A glutamate on an acidic helix, met by both antibody chains in the starting model, marks the binding site on the molybdopterin synthase sulfur carrier subunit from a Chloroflexota bacterium. The binder is an antibody Fv with heavy (HC) and light (LC) chains. All structures and outcomes here come from computation, and none has been measured.

Target sequence: MSVSIYIPSPFRTITGSKDYISAVGNTVEDILDSIEEQYPGFSHLVFDEQHKLPGHINIYLNNQEIHEIEGLQTKVRSGDQLAIIPALAGGTM

Starting design: VH: QVQLQQPGAELVKPGASVKLSCKASGYDFTSRIINWVKQRPGQGLEWIGNILPLNGVTNYNERFKSKATLTVDTSSSTAYMQLSSLTSDDSAVYYCARKYYPDGAFAYWGQGTLVTVSA VL: EIVMTQAAPSVPVTPGESVSISCRSSKSLEVLGELNILYWFLQRPGQSPQLLIYRASNRFSGVPDRFSGSGSGTAFTLRISRVEAEDVGVYYCLQRLEGPRTFGAGTKLELK

Co-folded model of the target and the binder:
């Protein structure tokens, strides 16, 4: 499944200034792993020291926060859009 | 438990081809990249390339681009590497390996297949 | 292509001693000002490589705390305190920052 991902400004140092990138995978977790393979160091921006999504990072799949679905195990489809939004935006818990 | 199974040995003749297998279990085979590594007897490790099973996209070390071809069979959860036009320089152990999620390196290794190219 | 250099091909050691193994890269492996995309492996005789250290300084699960990694940029060190017989083997560094993944040539740890 090919997915477009919005990269927030603070993370763009890793993505070479790109605000949108593409990755493939079956779940949100797979997409994040694919991004780390393309951009080493990306996972450090997204995960805490216990390798979990910290409360200050929200991920939206087609405008729905993934914690409201199945979290990192949320399935994706080709043409879906992900957005990674820093915690100061006040994501849903 | 992530496991990568490889046959122990292959004996092949110069000029032939061989297709090495790496059967994966314990995870979703389609979603994680498989890497291949060469080790000549008594020598170090060389990265050959990798493949993402989901879409078949490959990346090759330029040194191996004309030697190795990486493929997958998702129905059997098996990655393959074909080595062509074999010479004695191709005699080596060949490993498949998978990265530790989310930000590690090769934590899961097959046992390796010893390829011996002999007339 | 990033070249990884392990200057010592072998290091003799007496059990109970501490040793350091060096690895240098032809290009800085640092991203985000503090992360280094550098890994250490041990290959014991007759075995597949095993991951010891990820991202320069983090021990992989199950790795004894006598193994530690340090360094940044282009210079990295694996330290083994209180060496045991089971530590015998070849140690490799690996970079995953860019281009083909590349290993150092290896440093063999030998008991005196």
């Amino acid at each position: 499944m090919s997915v477009s991902i919005y990269i927030p400004s603070p993370f763009r140092t890793i993505t070479g200034s790109k605000d949108y990138i593409s990755a493939v995978g079956n779940t949100v977790e797979d997409i994040l792993d694919s991004i780390e393979e393309q951009y080493p160091g990306f996972s450090h921006l997204v995960f805490d020291e216990q390798h979990k999504l910290p409360g200050h990072i929200n991920i939206y799949l087609n405008n729905q926060e993934i914690h409201e679905i199945e979290g990192l195990q949320t399935k994706v489809r080709s043409g879906d859009q992900l957005a990674i939004i820093p915690a100061l935006a006040g994501g849903t818990m | 438990q992530v496991q990568l199974q490889q046959p122990g040995a292959e004996l092949v003749k110069p000029g032939a081809s061989v297709k090495l297998s790496c059967k994966a279990s314990g995870y979703d085979f389609t979603s994680r990249i498989i890497n291949w590594v060469k080790q000549r007897p008594g020598q170090g490790l060389e990265w050959i390339g990798n493949i993402l099973p989901l879409n078949g996209v490959t990346n090759y070390n330029e040194r191996f681009k004309s030697k190795a071809t990486l493929t997958v069979d998702t129905s059997s959860s098996t990655a393959y590497m074909q080595l062509s036009s074999l010479t004695s320089d191709d005699s080596a152990v060949y490993y498949c390996a998978r990265k530790y999620y989310p930000d590690g390196a090769f934590a899961y290794w097959g046992q390796g297949t010893l390829v011996t190219v002999s007339a | 292509e990033i070249v990884m250099t392990q200057a010592a091909p072998s290091v003799p050691v007496t059990p109970g001693e501490s040793v350091s193994i060096s690895c240098r890269s032809s290009k800085s492996l640092e991203v985000l000002g503090e992360l280094n995309i550098l890994y250490w492996f041990l290959q014991r005789p007759g075995q597949s490589p095993q991951l010891l250290i990820y991202r320069a300084s983090n021990r992989f699960s199950g790795v004894p705390d006598r193994f530690s990694g340090s360094g940044s940029g282009t210079a990295f060190t694996l330290r083994i305190s209180r060496v045991e017989a089971e530590d015998v083997g070849v140690y490799y560094c690996l970079q995953r920052l860019e281009g083909p993944r590349t290993f150092g040539a290896g440093t063999k740890l030998e008991l005196k």

Numbering is sequential along each chain. Binder residues carry HC or LC, and residues without a chain label belong to the target. Each mutant is built on and compared with the reference, the best design so far, which is initially the starting design.

## Mutant 1

HC Leu52→Val with HC Asp103→Gly is predicted to weaken binding greatly. In the reference, HC Leu52 only grazes Val24, and HC Asp103 in CDR-H3 lies loosely beside Glu36, Ser43 and His51. The mutant cannot be placed reliably on the target, a result these marginal contacts do not explain.

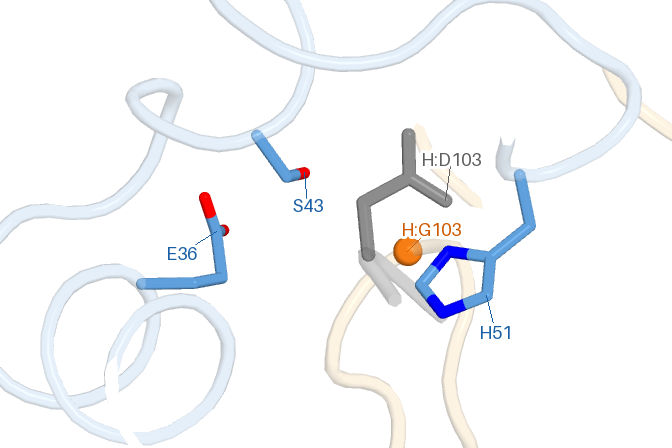
HC Asp103→Gly, with the old residue in gray, the new one in orange, and target Glu36, Ser43 and His51 in blue. These views use one predicted model apiece and draw its polar contacts as dashes; the text follows the consensus of the predictions, so the two can differ.

## Mutant 2

The pair HC Arg32→His and LC Arg96→Lys comes out far behind in the prediction. HC Arg32 normally forms salt bridges with Glu29 and Asp30, and LC Arg96 with Glu36. No dependable pose emerges. Histidine is mostly neutral and lysine lacks arginine's broad hydrogen-bonding head, so either could be responsible.

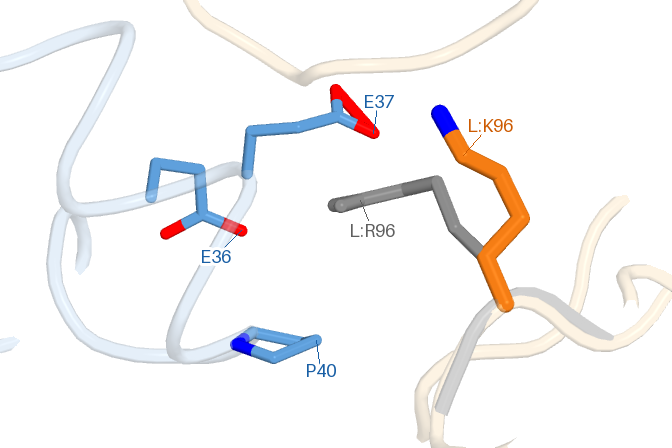
LC Arg96→Lys, overlaid on the reference pose beside target Glu36, Glu37 and Pro40.

## Mutant 3

With HC Leu52→Phe and HC Leu54→His in CDR-H2, predicted binding is essentially unchanged. The phenylalanine rests against Val24, while the histidine keeps the contact with Val24 and Gly25 and adds hydrogen bonds to Asn26 and the Met1 backbone. These additions bring no evident benefit, and the reference stays.

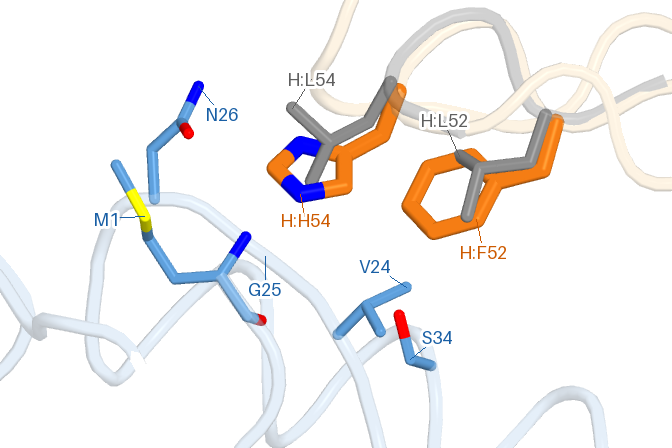
HC Leu52→Phe and HC Leu54→His near target Met1, Val24, Gly25 and Asn26.

## Mutant 4

Combining HC Tyr101→Arg with LC Arg101→Val underperforms severely in silico. The reference tyrosine lies against Glu29 and Asp33, and LC Arg101 pairs with Glu37. Valine cannot make that salt bridge, but the mutant's pose is uncertain and the two effects cannot be separated.

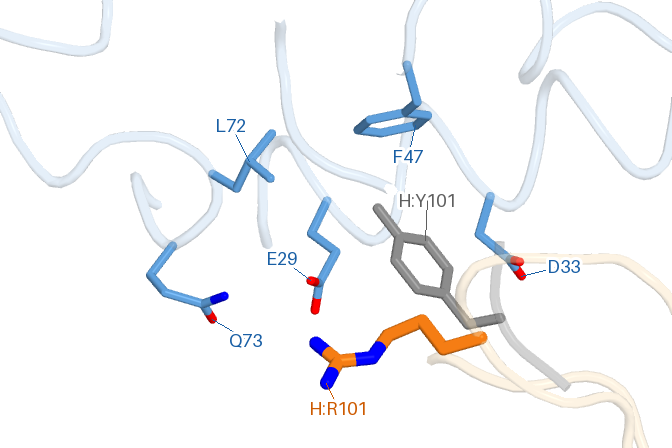
HC Tyr101→Arg, superimposed on the reference pose near target Glu29, Asp33 and Phe47.

## Mutant 5

LC Leu35→Val is predicted to improve binding. This CDR-L1 leucine contacts Gly41 and His44, whereas valine retains only His44. The shorter, branched side chain may fit this spot more comfortably, although the contacts alone do not explain the gain. This mutant becomes the reference.

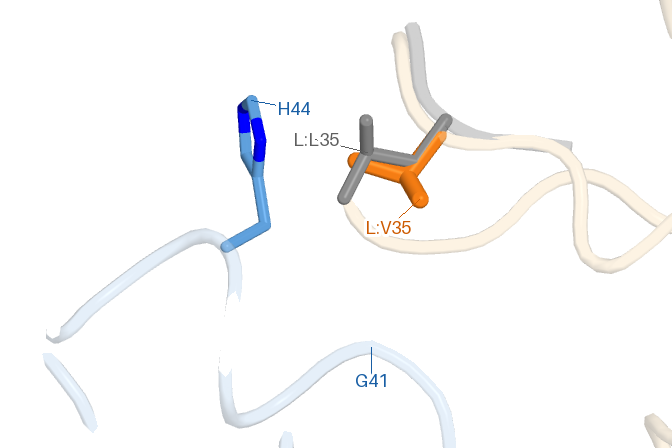
LC Leu35→Val beside target Gly41 and His44.

## Mutant 6

HC Asn55→Asp with LC Arg96→Tyr comes out about level in the prediction and is not kept. HC position 55 skims Val24 as before. The tyrosine trades the Glu36 salt bridge for a hydrogen bond and packing with Glu37, which may compensate. Elsewhere, LC Arg55 gains a hydrogen bond to Ser43 as LC Tyr54 loses one to His51.

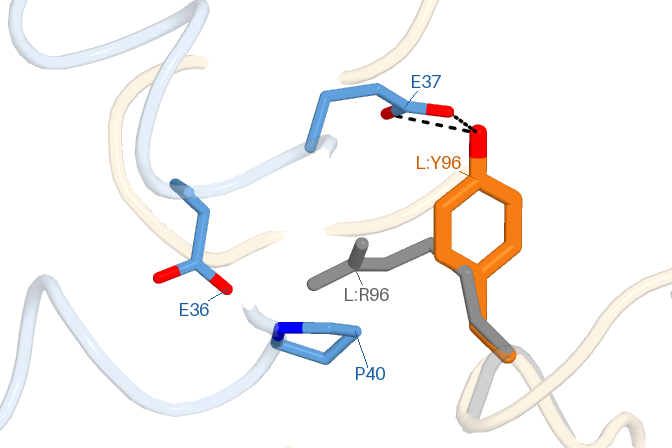
LC Arg96→Tyr with target Glu36, Glu37 and Pro40.

## Mutant 7

With HC Leu54→Asn and LC Arg55→Lys, predicted binding is reduced. Asparagine gives up leucine's packing against Val24 and Gly25, while LC position 55 remains peripheral, near His44. HC Tyr101 also leaves Glu29, Asp33 and Phe47 for His51. Neither replacement can be singled out as the cause.

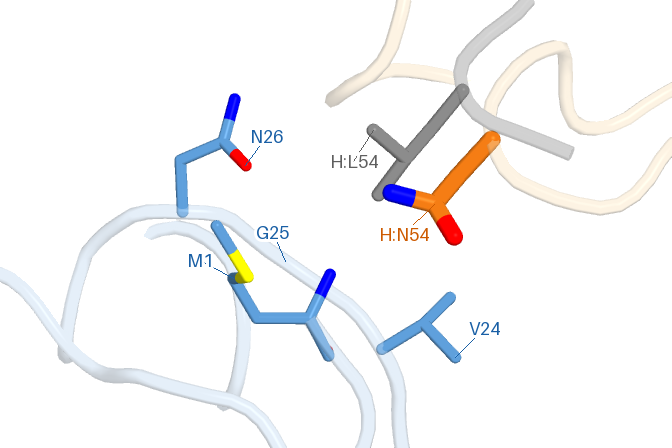
HC Leu54→Asn near target Met1, Val24, Gly25 and Asn26.

## Mutant 8

HC Leu54→Pro with LC Glu34→Gly is predicted to impair binding. Glycine removes the CDR-L1 glutamate's hydrogen bond and packing with His44. The pose shifts, placing the proline against Ser2 and Val24 and breaking the hydrogen bond from HC Thr30 to Asn26. The lost His44 contact or proline's backbone constraint could underlie the decline.

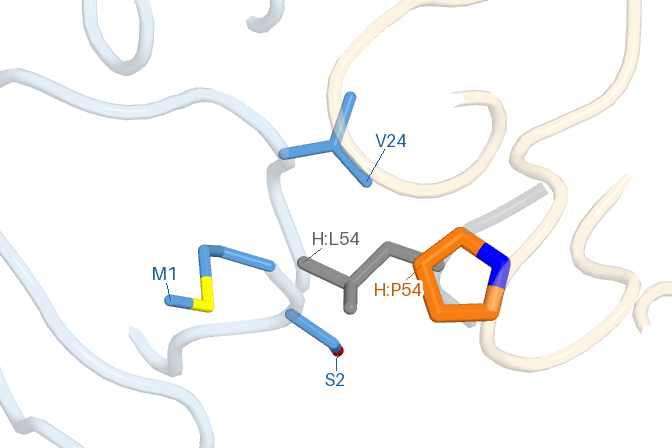
HC Leu54→Pro near target Met1, Ser2 and Val24, with the reference binder overlaid on the new pose.

## Mutant 9

HC Arg32→Leu underperforms in silico. In the current reference, this CDR-H1 arginine forms salt bridges with Glu29, Asp30 and Asp33, whereas leucine merely brushes Asp33. This single replacement suggests that the acidic cluster favors a long, positive side chain, consistent with the histidine in mutant 2.

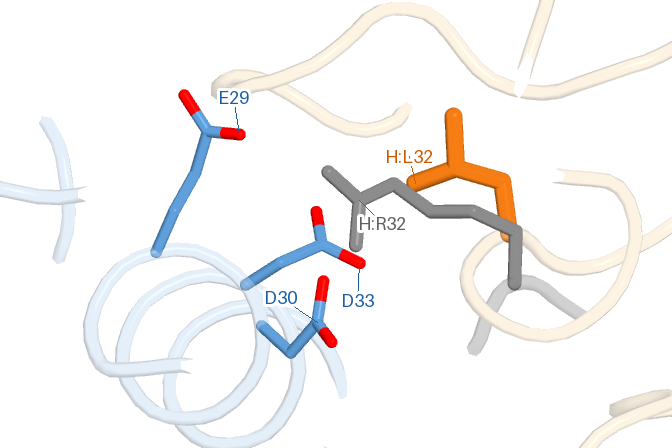
HC Arg32→Leu facing target Glu29, Asp30 and Asp33.

## Mutant 10

LC Arg96→His sharply reduces predicted binding. The CDR-L3 arginine pairs with Glu36, and with histidine no reliable complex is obtained. Loss of charge is probably not the whole reason, since tyrosine is tolerated in mutant 6. Histidine may lack the reach or geometry to engage either Glu36 or Glu37.

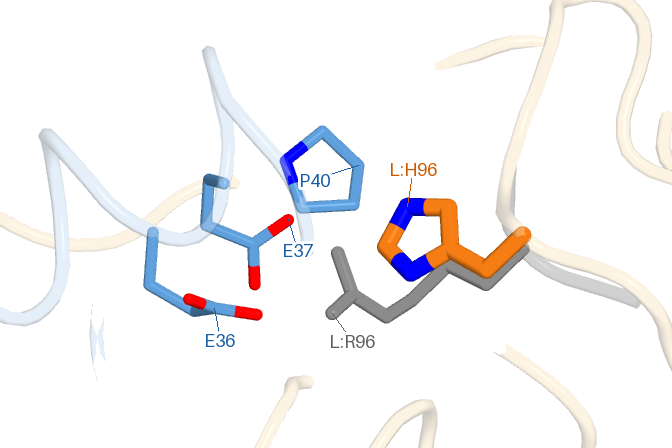
LC Arg96→His with target Glu36, Glu37 and Pro40.

## Mutant 11

The CDR-H3 pair HC Pro102→Phe and HC Gly104→Thr outperforms the reference in silico. Proline contacts Phe47 and His51 and makes a backbone hydrogen bond to Ser43. Phenylalanine instead spreads across target Glu29, Leu32, Asp33, Glu36 and Phe47, while HC Tyr101 moves from Glu29 and Asp33 to His51. The threonine has no lasting target contact but may restrain the loop more than glycine does. Both replacements are carried forward, their separate contributions unresolved.

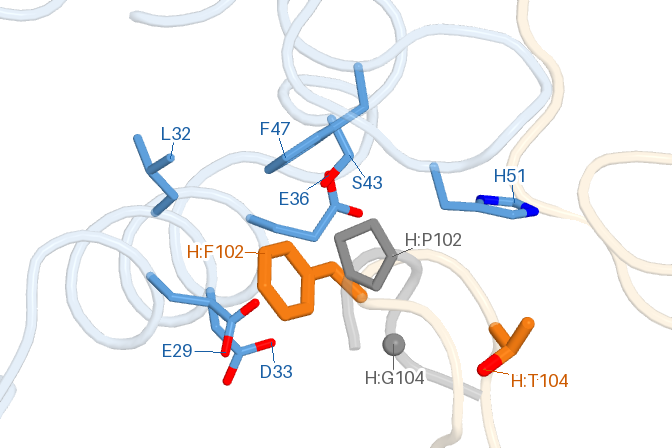
HC Pro102→Phe and HC Gly104→Thr with target Glu29, Leu32, Asp33, Glu36, Ser43, Phe47 and His51.

## Mutant 12

HC Leu52→Ala leaves predicted binding about the same and is not retained. A faint contact with Val24 disappears, and HC Arg32 picks up a salt bridge to Asp33. As in mutant 3, side-chain size here appears to matter little.

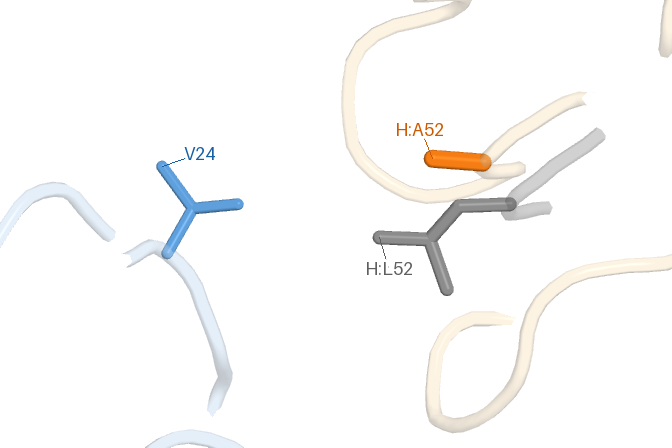
HC Leu52→Ala beside target Val24.

## Mutant 13

HC Tyr100→Lys with the reversion HC Phe102→Pro is predicted to strengthen binding. Neither residue at HC position 100 touches the target steadily. The restored proline stays against Glu29, Asp33 and Phe47, while HC Asp103 gains a hydrogen bond to His51 and LC Arg96 a salt bridge to Glu37. Lysine may suit the acidic surface from a distance or alter the loop's shape, but its role is not isolated. The phenylalanine appears dispensable in this mutant, which becomes the reference.

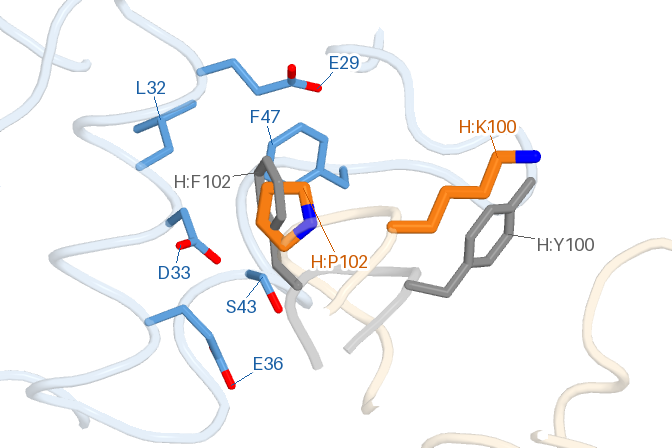
HC Tyr100→Lys and HC Phe102→Pro with target Glu29, Leu32, Asp33, Glu36 and Phe47.

## Mutant 14

HC Asp28→Gln performs much like the reference in silico and is not kept. Glutamine loses aspartate's hydrogen bond to Asn26, but nearby HC Ser31 gains hydrogen bonds to Asn26 and Asp30, possibly offsetting the loss.

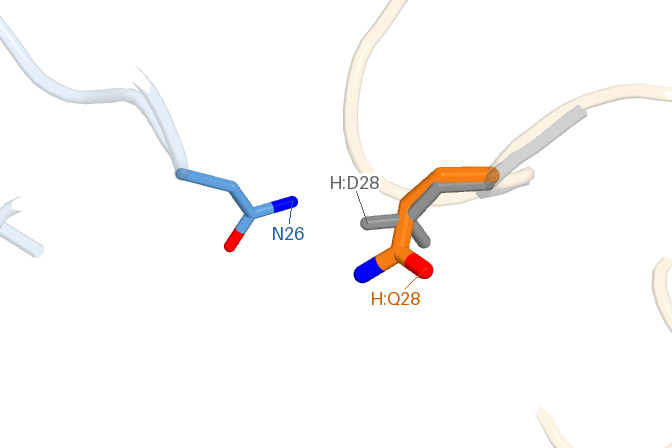
HC Asp28→Gln beside target Asn26.

## Mutant 15

After HC Leu54→Val, predicted binding is effectively unchanged, so leucine stays. Valine loses the close contact with Val24 and Gly25, while HC Leu52 settles against Val24 and HC Ser31 hydrogen-bonds to Asp30. Lost packing at HC position 54 is therefore unlikely to explain mutant 7 by itself.

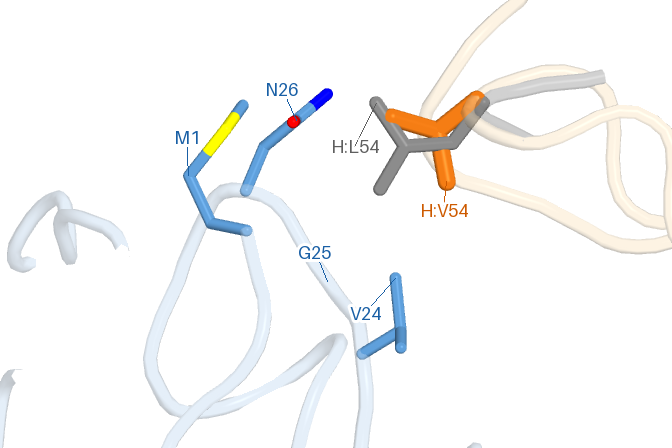
HC Leu54→Val near target Met1, Val24, Gly25 and Asn26.

## Mutant 16

HC Lys99→Pro with LC Ile37→Leu comes out behind in the prediction. Proline forfeits lysine's salt bridges to Asp33 and Glu37. Further along CDR-H3, HC Pro102 slides from Glu29 and Phe47 to Glu36 and Glu37, and HC Asp103 loses its hydrogen bond to His51. Because LC Leu37 preserves the contact with Pro40, the proline is the likelier cause, though it is not tested alone.

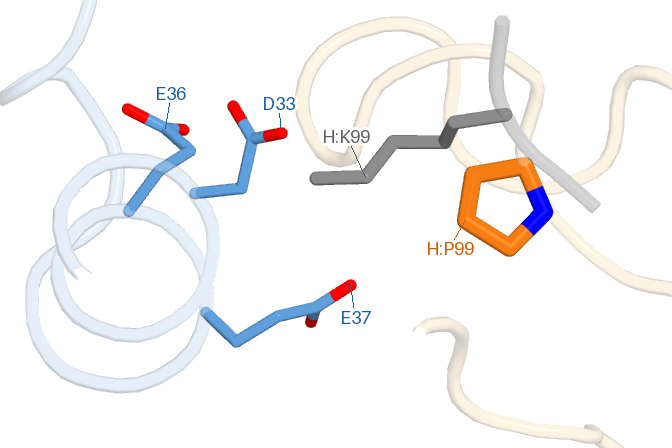
HC Lys99→Pro facing target Asp33, Glu36 and Glu37.

## Final design and site preferences

Mutant 13 is the best design overall. It carries LC Leu35→Val, HC Tyr100→Lys and HC Gly104→Thr, far outperforms the starting design in silico, and has a confidently predicted interface.

Final design: VH: QVQLQQPGAELVKPGASVKLSCKASGYDFTSRIINWVKQRPGQGLEWIGNILPLNGVTNYNERFKSKATLTVDTSSSTAYMQLSSLTSDDSAVYYCARKKYPDTAFAYWGQGTLVTVSA VL: EIVMTQAAPSVPVTPGESVSISCRSSKSLEVLGEVNILYWFLQRPGQSPQLLIYRASNRFSGVPDRFSGSGSGTAFTLRISRVEAEDVGVYYCLQRLEGPRTFGAGTKLELK

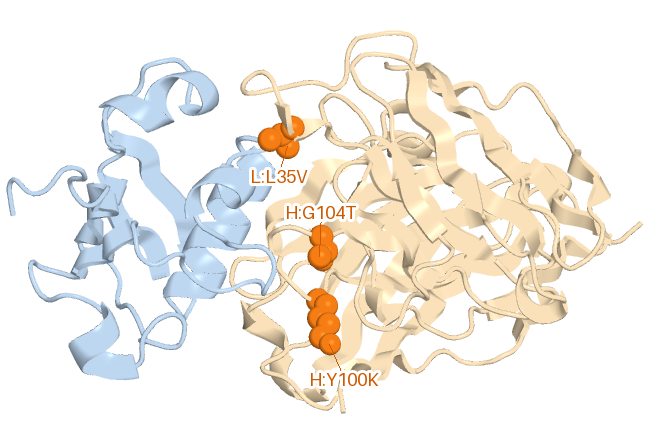
The final complex, with the target in pale blue, the binder in pale orange, and side chains that differ from the start as orange spheres.

The predictions favor long, positive side chains facing the acidic helix: HC Arg32 at Glu29 and Asp30, HC Lys99 at Asp33 and Glu37, LC Arg96 at Glu36 and Glu37, and LC Arg101 at Glu37. Single replacements support HC Arg32 and LC Arg96, although the latter position accepts tyrosine in one pairing. Evidence for the other two comes from double mutants.

Around this charged core, the favored design places nonpolar CDR-L1 residues against Ile14, Pro40, His44 and Leu45, with valine preferred over leucine at LC position 35. LC Glu34 and HC Asp103 hydrogen-bond to His44 and His51, respectively. HC Pro102 covers Glu29, Asp33 and Phe47, in a loop where HC Lys100 and HC Thr104 may help indirectly. HC positions 28, 52 and 54 tolerate some variation.

The predictions argue against leucine at HC position 32 and histidine at LC position 96. Less certainly, they disfavor removing the other salt bridges or introducing glycine or proline at new positions in the contact loops.